# Reshaping a nanobody against a bacterial phosphorelay protein

A phenylalanine offers a broad, nonpolar ring on the otherwise largely acidic helical surface of the phosphorelay protein from Thalassorhabdomicrobium marinisediminis. This surface is the target of a nanobody, a single antibody domain with three binding loops, CDR1 to CDR3. All structures and effects on binding below are computed, so treat them as plausible guesses rather than measurements.

Target: MSALAISDGLAPIRSRFLDLLDARQTAIHADLEFVFAHPERAGPALERIMADLHKIAGTSGTLGFADLGDRARRAEYAIADLLDAPSGPATPVYMLIIDVLEAALDILDPAT

Starting nanobody: DVQLVESGGGLVQPGGSLRLSCAASGRTSRYYSMGWFRQAPGKAREFVVAINSIGSTLDAVSLEGRFTISRDNAKNTVYLQINSLRPEDTAVYYCASRRGGIVEFLSDESVFDYWGQGTLVTVSS

A model of the two together, with the target as the first chain:
Amino acid sequence: MSALAISDGLAPIRSRFLDLLDARQTAIHADLEFVFAHPERAGPALERIMADLHKIAGTSGTLGFADLGDRARRAEYAIADLLDAPSGPATPVYMLIIDVLEAALDILDPAT
Amino acid sequence: DVQLVESGGGLVQPGGSLRLSCAASGRTSRYYSMGWFRQAPGKAREFVVAINSIGSTLDAVSLEGRFTISRDNAKNTVYLQINSLRPEDTAVYYCASRRGGIVEFLSDESVFDYWGQGTLVTVSS
């Protein structure tokens, strides 16, 4: 056991954030798959995605993942706009969600 | 690097079944999704079916559920079960993989990290 491991007070918080990020990105992928398969029944899935993006956005900046947080916030707001005006184009919104997922995986599965 | 090796192609009769395999070797990652494309003579390559890292699947609606994908994570291998084979299923079948989800398999082919060399399925009429 190293002294650095004992003294790093942020390590448990960072580890919990990464575990939650993994779970949230997995859930967002599943809901996005549902949206693509059932676009006329997509509302509840988009609301779940928006909630997960909100959580990502709210916690990423304080842990040094500001780019992820900014992407999550933009995607969250784009979903809200789509839900308010469903006749608008959906594809740009889906691309923003996918960008968040790729940024999350860059954090969770970094190049060695 | 990851290498994808397809196997199981061959000559089958209409109404028959065939099982293709795609074995992945090299760097492993639990975040990679895998799937199948096919290319018939003179046609563009088209999406068939994909499976994500936790077993969720997405298939091409036009194939009417005749194509089933499964995954053995311990072997880093995906399988494609093709049932009720028709002459129009004749094609080279390609395995592909990318990091991330399976909806991206509906995008253009530039998003895939790795491709196999393909295995030929011929359905004689």

Numbering runs sequentially along each chain rather than by an antibody scheme. Replacements are always in the nanobody, and each mutant is compared with the parent, the best design so far.

At the outset, CDR1 reaches target Asp22 and Asp109, and CDR2 touches target Glu33. CDR3 spans the site from target Phe36 to Asp109, with its Arg98 and Arg99 forming salt bridges to Glu102 and Asp106.

## Val103→Tyr/Glu104→Gln

In CDR3, Val103 rests against target Glu33 and Phe36, while Glu104 touches Ile98, close to the like charge of Glu102. The mutant is predicted to bind more weakly. No reliable pose emerges; the tyrosine may be too bulky, masking any benefit from removing the charge.

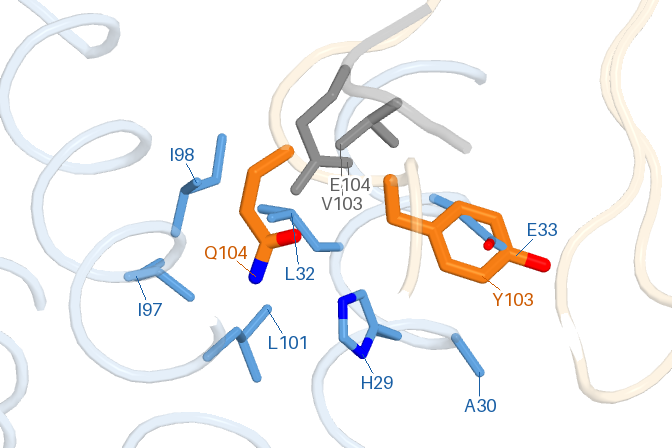
Val103→Tyr/Glu104→Gln is laid onto the parent's pose near target Leu32, Glu33 and Ile98, with old side chains gray, new ones orange and target residues blue. In every panel, a dashed line is a polar contact in that particular model; the text counts only contacts that most of the models share.

## Gly100→Ser/Leu106→Lys

Gly100 grazes target His29 and Leu105, and Leu106, also in CDR3, has no stable contact. Predicted affinity decreases. The pose is uncertain, though the loop may need glycine's flexibility.

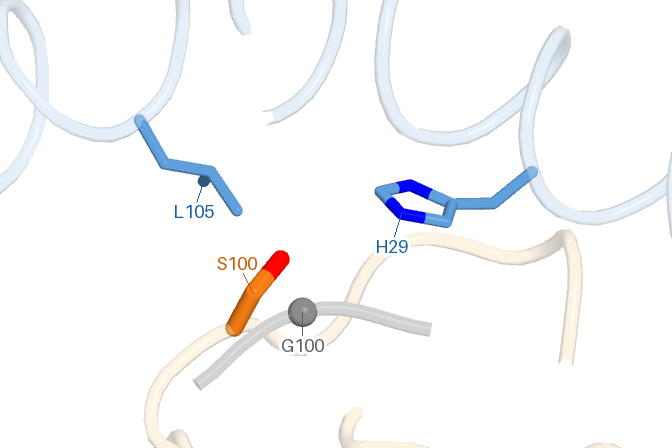
Gly100→Ser is laid onto the parent's pose beside target His29 and Leu105.

## Ser56→Asn/Val103→Ile/Leu106→Tyr

Ser56 in CDR2 brushes target Glu33, Val103 lies against Glu33 and Phe36, and Leu106 makes no lasting contact. The modelled interaction gets stronger, and this mutant becomes the parent. Ile103 additionally reaches target Leu32 and Ile98, while Tyr106 and the nanobody's Leu58 meet Phe36. Asn56 still only brushes Glu33, so broader nonpolar packing is the likelier explanation.

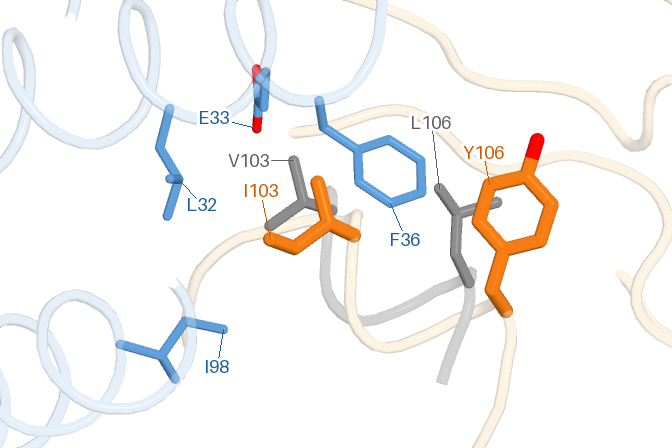
Val103→Ile/Leu106→Tyr is shown with target Leu32, Glu33, Phe36 and Ile98.

## Asn52→Ser/Leu58→Gln

In CDR2, Asn52 hydrogen-bonds to target Glu33 and Leu58 leans on Phe36. The result is a large predicted gain, and both replacements are kept. Neither new residue makes a firm contact, but the pose shifts. The nanobody's Ile54 settles on target His29 and Ala30, Asn56 takes over hydrogen bonding to Glu33, and Ile103 leaves Leu32, Phe36 and Ile98. Giving up local contacts apparently lets the whole loop sit better.

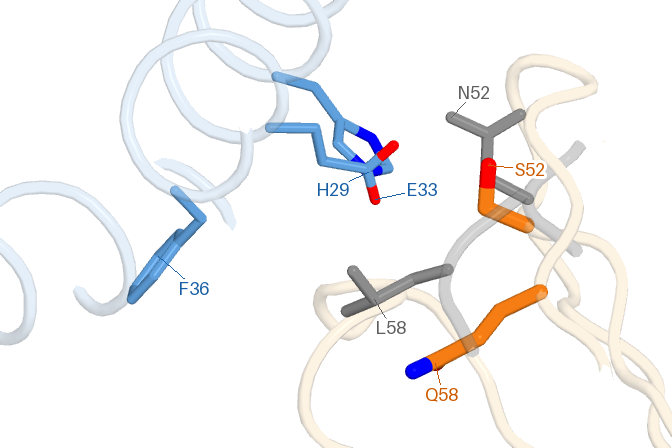
Asn52→Ser/Leu58→Gln is shown with target His29, Glu33 and Phe36.

## Arg30→Ser/Glu104→Val

Arg30 in CDR1 forms a salt bridge with target Asp22. Glu104 now lies against Phe36, near the negative Glu33. The pair is predicted to improve binding and passes into the parent. Val104 keeps the ring contact without the charge, which probably outweighs the lost bridge. Elsewhere, the nanobody's Arg99 gains a salt bridge to target Asp109 as Ser29 loses its hydrogen bond there.

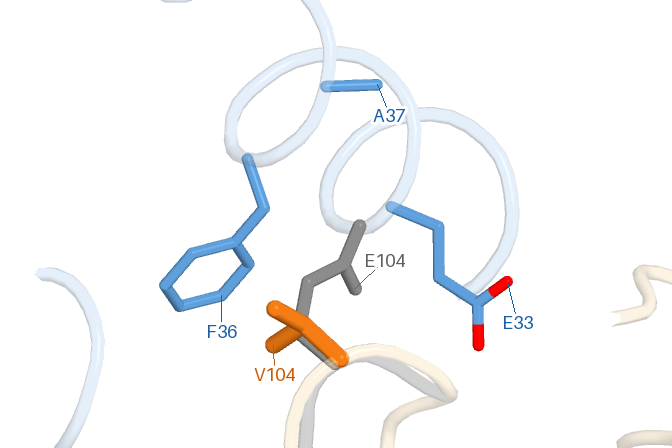
Glu104→Val is shown with target Glu33, Phe36 and Ala37.

## Tyr32→Val/Ile103→Asn

Tyr32 in CDR1 skims target Asp109, while Ile103 packs against Glu33 and hydrogen-bonds to it through the backbone. Predicted affinity falls sharply. With no dependable pose, lost nonpolar packing at position 103 is only one possible cause.

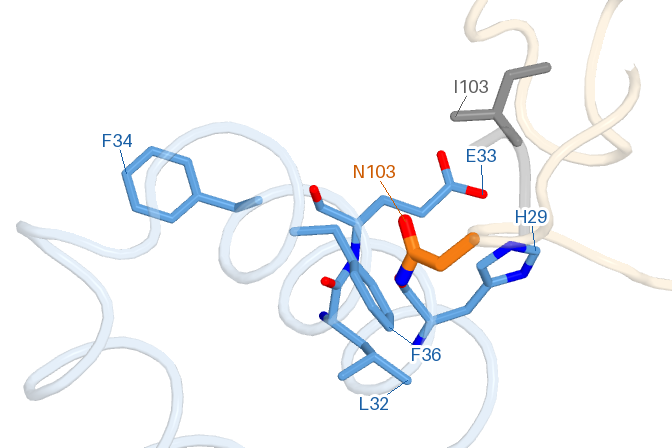
Ile103→Asn is laid onto the parent's pose near target Leu32, Glu33 and Phe36.

## Arg27→Gln/Tyr31→Thr

In CDR1, Arg27 pairs with target Asp109 and hydrogen-bonds to the Pro110 backbone. Tyr31 hydrogen-bonds to target Asp22 and packs against it, Leu105, Leu108 and Asp109. The modelled interaction gets much weaker, and the pose is unresolved. Glutamine lacks arginine's charge and threonine lacks tyrosine's reach, so either could be responsible.

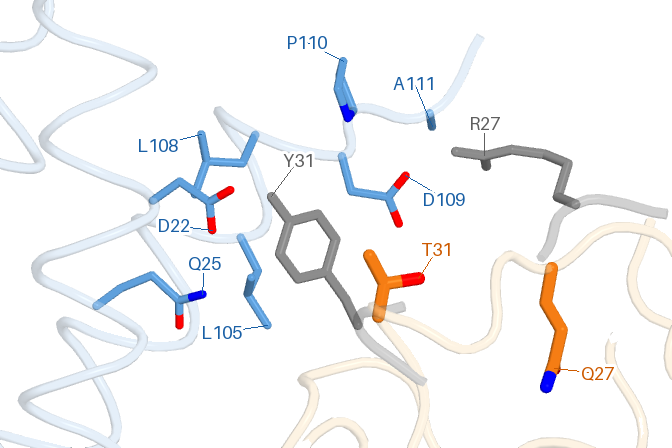
Arg27→Gln/Tyr31→Thr is laid onto the parent's pose near target Asp22, Leu105 and Asp109.

## Ser29→Ala/Tyr31→Met/Phe105→Met

Ser29 lightly touches target Asp109, Tyr31 spans Asp22 and the neighbouring leucines, and Phe105 in CDR3 meets Phe36. A large predicted loss follows, with no trustworthy pose. Flexible methionines may substitute poorly for rings at both ends of the interface.

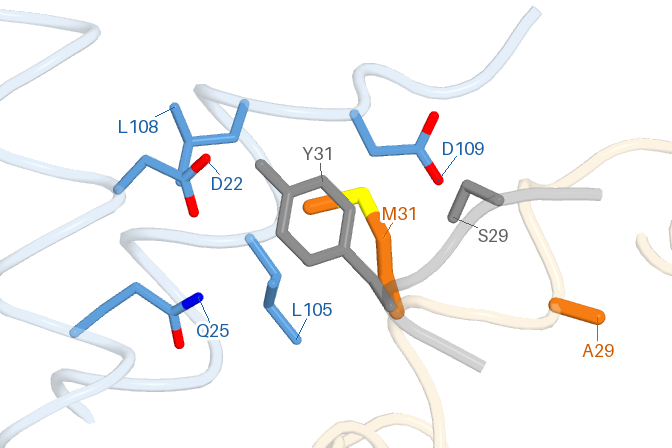
Ser29→Ala/Tyr31→Met is shown with target Asp22, Leu105, Leu108 and Asp109.

## Arg27→Tyr/Tyr31→Lys

Arg27 holds target Asp109, and Tyr31 combines its Asp22 hydrogen bond with nonpolar packing. This mutant is predicted to bind far more weakly. Its placement is uncertain, but a lysine that could in principle pair with Asp22 seems not to compensate for the ring and arginine removed.

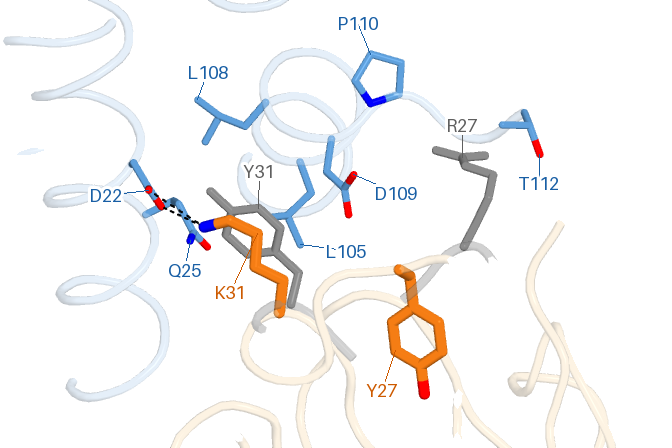
Arg27→Tyr/Tyr31→Lys is shown with target Asp22, Leu108, Asp109 and Pro110.

## Ser29→Ala/Arg99→Lys

Ser29 grazes target Asp109, while Arg99 bridges Asp106 and Asp109 and lies along Leu105. The replacements are predicted to impair binding. Lys99 retains the packing and the Asp106 bridge but loses the bridge to Asp109. Ala29 makes no stable contact, and the nanobody's Asn56 loses its bond to target Glu33. Arginine's broad charged group probably serves several acids better than lysine's single amine.

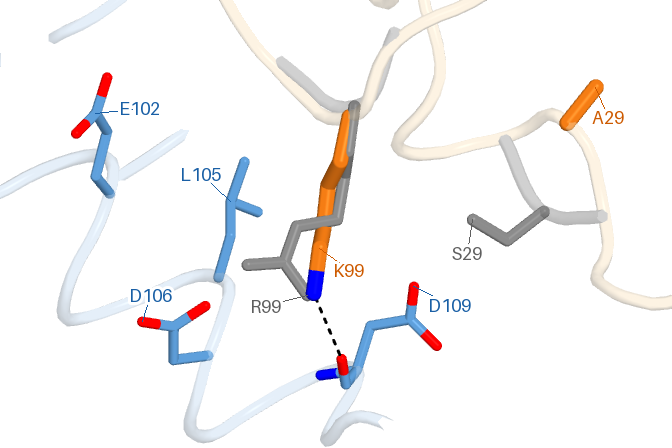
Ser29→Ala/Arg99→Lys is shown with target Glu102, Leu105, Asp106 and Asp109.

## Tyr32→Gln/Tyr106→Leu

Tyr32 only skims target Asp109, and Tyr106 no longer has a steady contact. Predicted affinity increases, making this the new parent, with the original leucine restored at 106. Neither new residue holds the target, so the effect is presumably indirect. The nanobody's Ser29 regains its hydrogen bond to target Asp109, and Arg99 trades its Asp109 salt bridge for one with Glu102 while packing against Asp106.

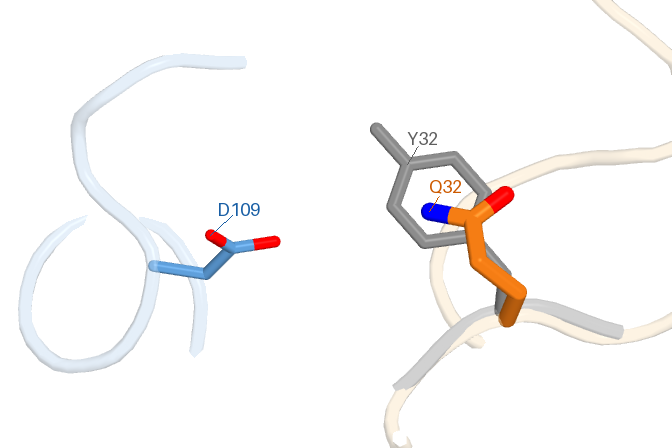
Tyr32→Gln is shown beside target Asp109.

## Arg27→Lys/Arg99→Lys/Gly101→Arg

Arg27 pairs with target Asp109 and touches Ala111, Arg99 bridges Glu102 and Asp106, and the Gly101 backbone hydrogen-bonds to His29. The predicted loss is large, and no convincing pose remains. Extra positive charge is apparently not enough on this acidic surface, and arginine may crowd position 101.

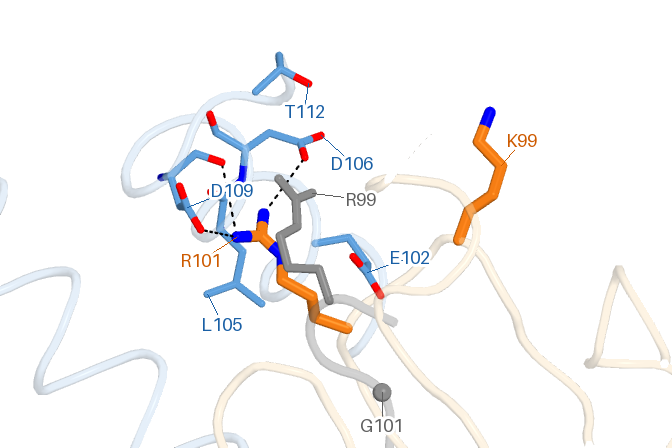
Arg99→Lys/Gly101→Arg is shown with target Glu102, Leu105, Asp106 and Asp109.

## Arg27→Trp/Tyr31→Leu

Arg27 and Tyr31 anchor CDR1 at target Asp109 and Asp22, respectively. The modelled interaction gets weaker. Trp27 finds no stable partner, and the nanobody's Ser29 loses its hydrogen bond. Leu31 still packs against target Leu105 and Asp109 but misses Asp22 and Leu108, suggesting that nonpolar bulk does only part of tyrosine's job.

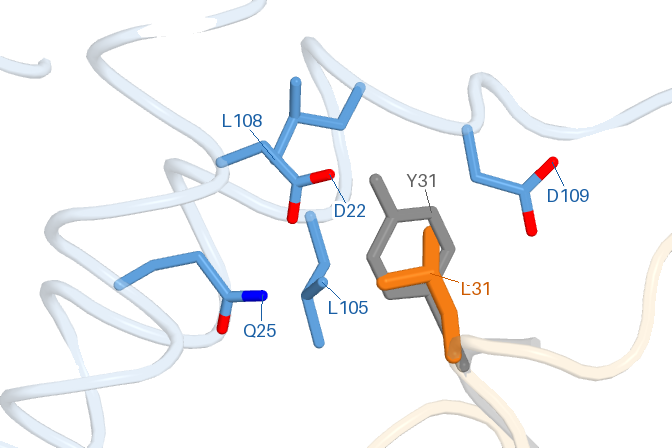
Tyr31→Leu is shown with target Asp22, Leu105, Leu108 and Asp109.

## Ile54→Gln/Gly101→His

Ile54 covers target His29, Ala30 and Glu33, and Gly101 bonds to His29 through its backbone. Predicted affinity drops steeply, leaving the pose in doubt. A polar residue at 54 or a ring at 101 could each disturb the fit around target His29.

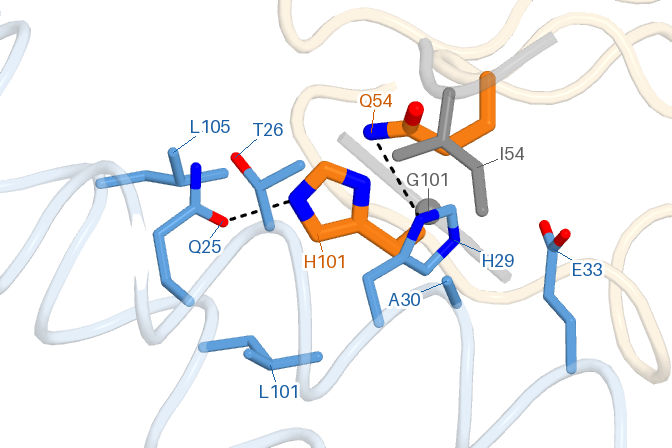
Ile54→Gln/Gly101→His is shown with target His29, Ala30 and Glu33.

## Ile54→Gly/Phe105→Leu

Ile54 sits on the target's His29 helix, while Phe105 now packs against Phe36, Met95 and Ile98. The mutant is predicted to bind more weakly. Gly54 merely brushes target His29, and Leu105 scarcely reaches target Ile98. The nanobody's Ser52 and Asn56 also lose hydrogen bonds to Glu33, although Asn56 still rests against it. Both smaller residues probably leave surface uncovered.

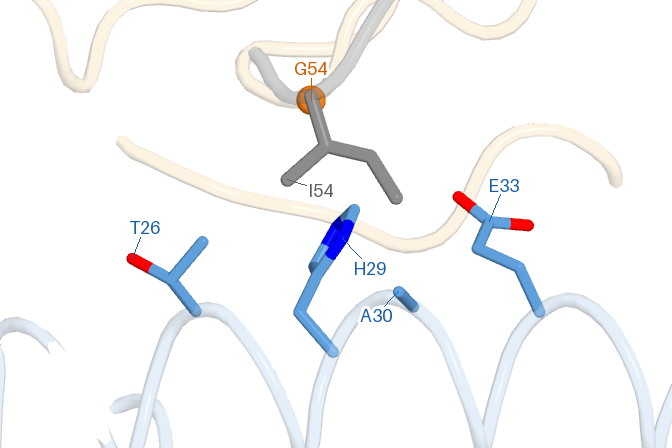
Ile54→Gly is shown with target Thr26, His29, Ala30 and Glu33.

## Asn56→Ser/Gly101→Tyr/Ile102→Gln

Asn56 hydrogen-bonds to target Glu33 and Gly101 to His29, while Ile102 nestles among His29, Leu32, Glu33, Phe36 and Ile98. The combination is predicted to impair binding severely. The pose shifts: Ser56 meets target Phe36, Tyr101 packs against Gln25, His29, Leu101 and Leu105, and Gln102 turns to Asp99 and Glu102. The nanobody's Tyr31 loses target Asp22, and Ser29 loses its bond to Asp109. The new contacts seem a poor exchange for the isoleucine's packing and the CDR1 anchors.

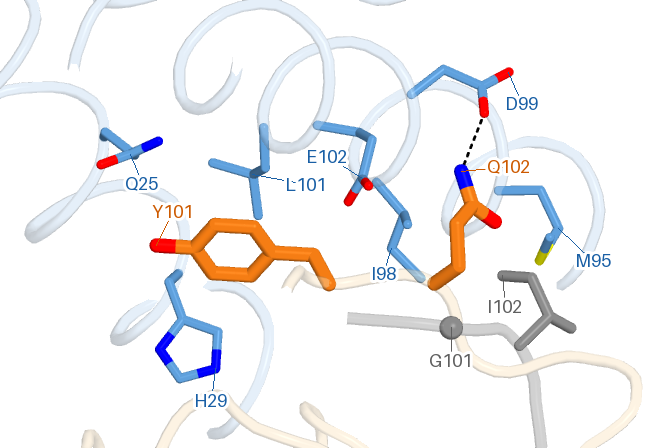
Gly101→Tyr/Ile102→Gln is shown near target His29, Asp99 and Glu102, with the parent laid onto the new pose.

## Tyr31→Arg/Ile102→Leu/Ile103→Leu

Tyr31 spans target Asp22 and the nearby leucines, while Ile102 and Ile103 both press on Glu33, the former also filling the patch beside Phe36. The modelled interaction weakens greatly. Arg31 forms a salt bridge with target Asp22 and keeps Leu105, but loses Leu108 and Asp109. Both new leucines stop packing against Glu33, though position 103 keeps its backbone bond. Side-chain shape may matter more here than an added charge pair.

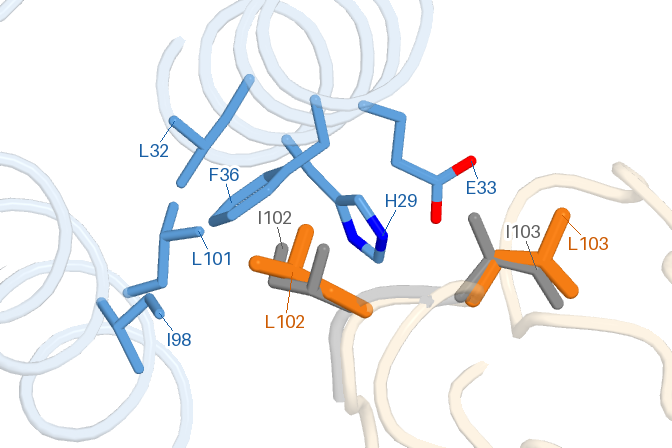
Ile102→Leu/Ile103→Leu is shown with target His29, Leu32, Glu33, Phe36 and Ile98.

## The resulting design

The best design is the parent established by Tyr32→Gln/Tyr106→Leu. It differs from the start by Arg30→Ser/Tyr32→Gln/Asn52→Ser/Ser56→Asn/Leu58→Gln/Val103→Ile/Glu104→Val and is predicted to bind far more tightly, with a confidently modelled interface.

Final nanobody: DVQLVESGGGLVQPGGSLRLSCAASGRTSSYQSMGWFRQAPGKAREFVVAISSIGNTQDAVSLEGRFTISRDNAKNTVYLQINSLRPEDTAVYYCASRRGGIIVFLSDESVFDYWGQGTLVTVSS

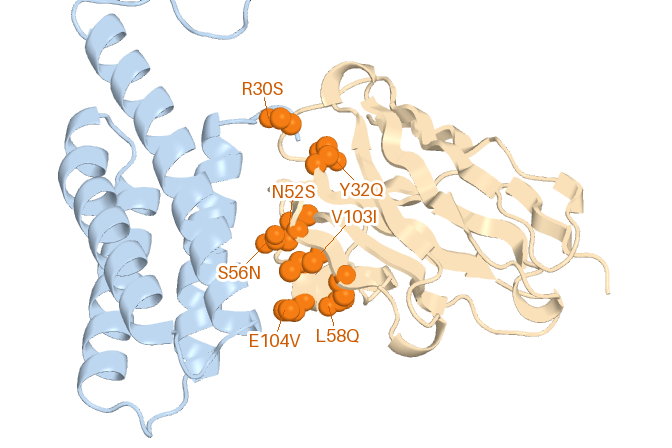
The whole complex shows the target in pale blue and the nanobody in pale orange, with side chains that differ from the start as orange spheres.

## What this target wants

Because replacements always come in groups, each preference is an inference. The predictions favor arginines at nanobody positions 27, 98 and 99, facing target Glu102, Asp106 and Asp109. They also favor Tyr31, whose hydroxyl can reach target Asp22 while its ring covers Leu105 and Leu108.

Around target Phe36 and Ile98, the favored nanobody residues are nonpolar: Ile102, Val104 and Phe105, with Ile103 against neighbouring Glu33. In CDR2, Ile54 covers target His29 and Ala30, while the small polar Ser52 and Asn56 hydrogen-bond to Glu33.

The predictions argue against bulk in place of the nanobody's Gly101, an acid at 104, lysine for Arg99, and polar or smaller substitutes for its packing residues. Even on this acidic target, they favor positive charge only where it fits without sacrificing close packing.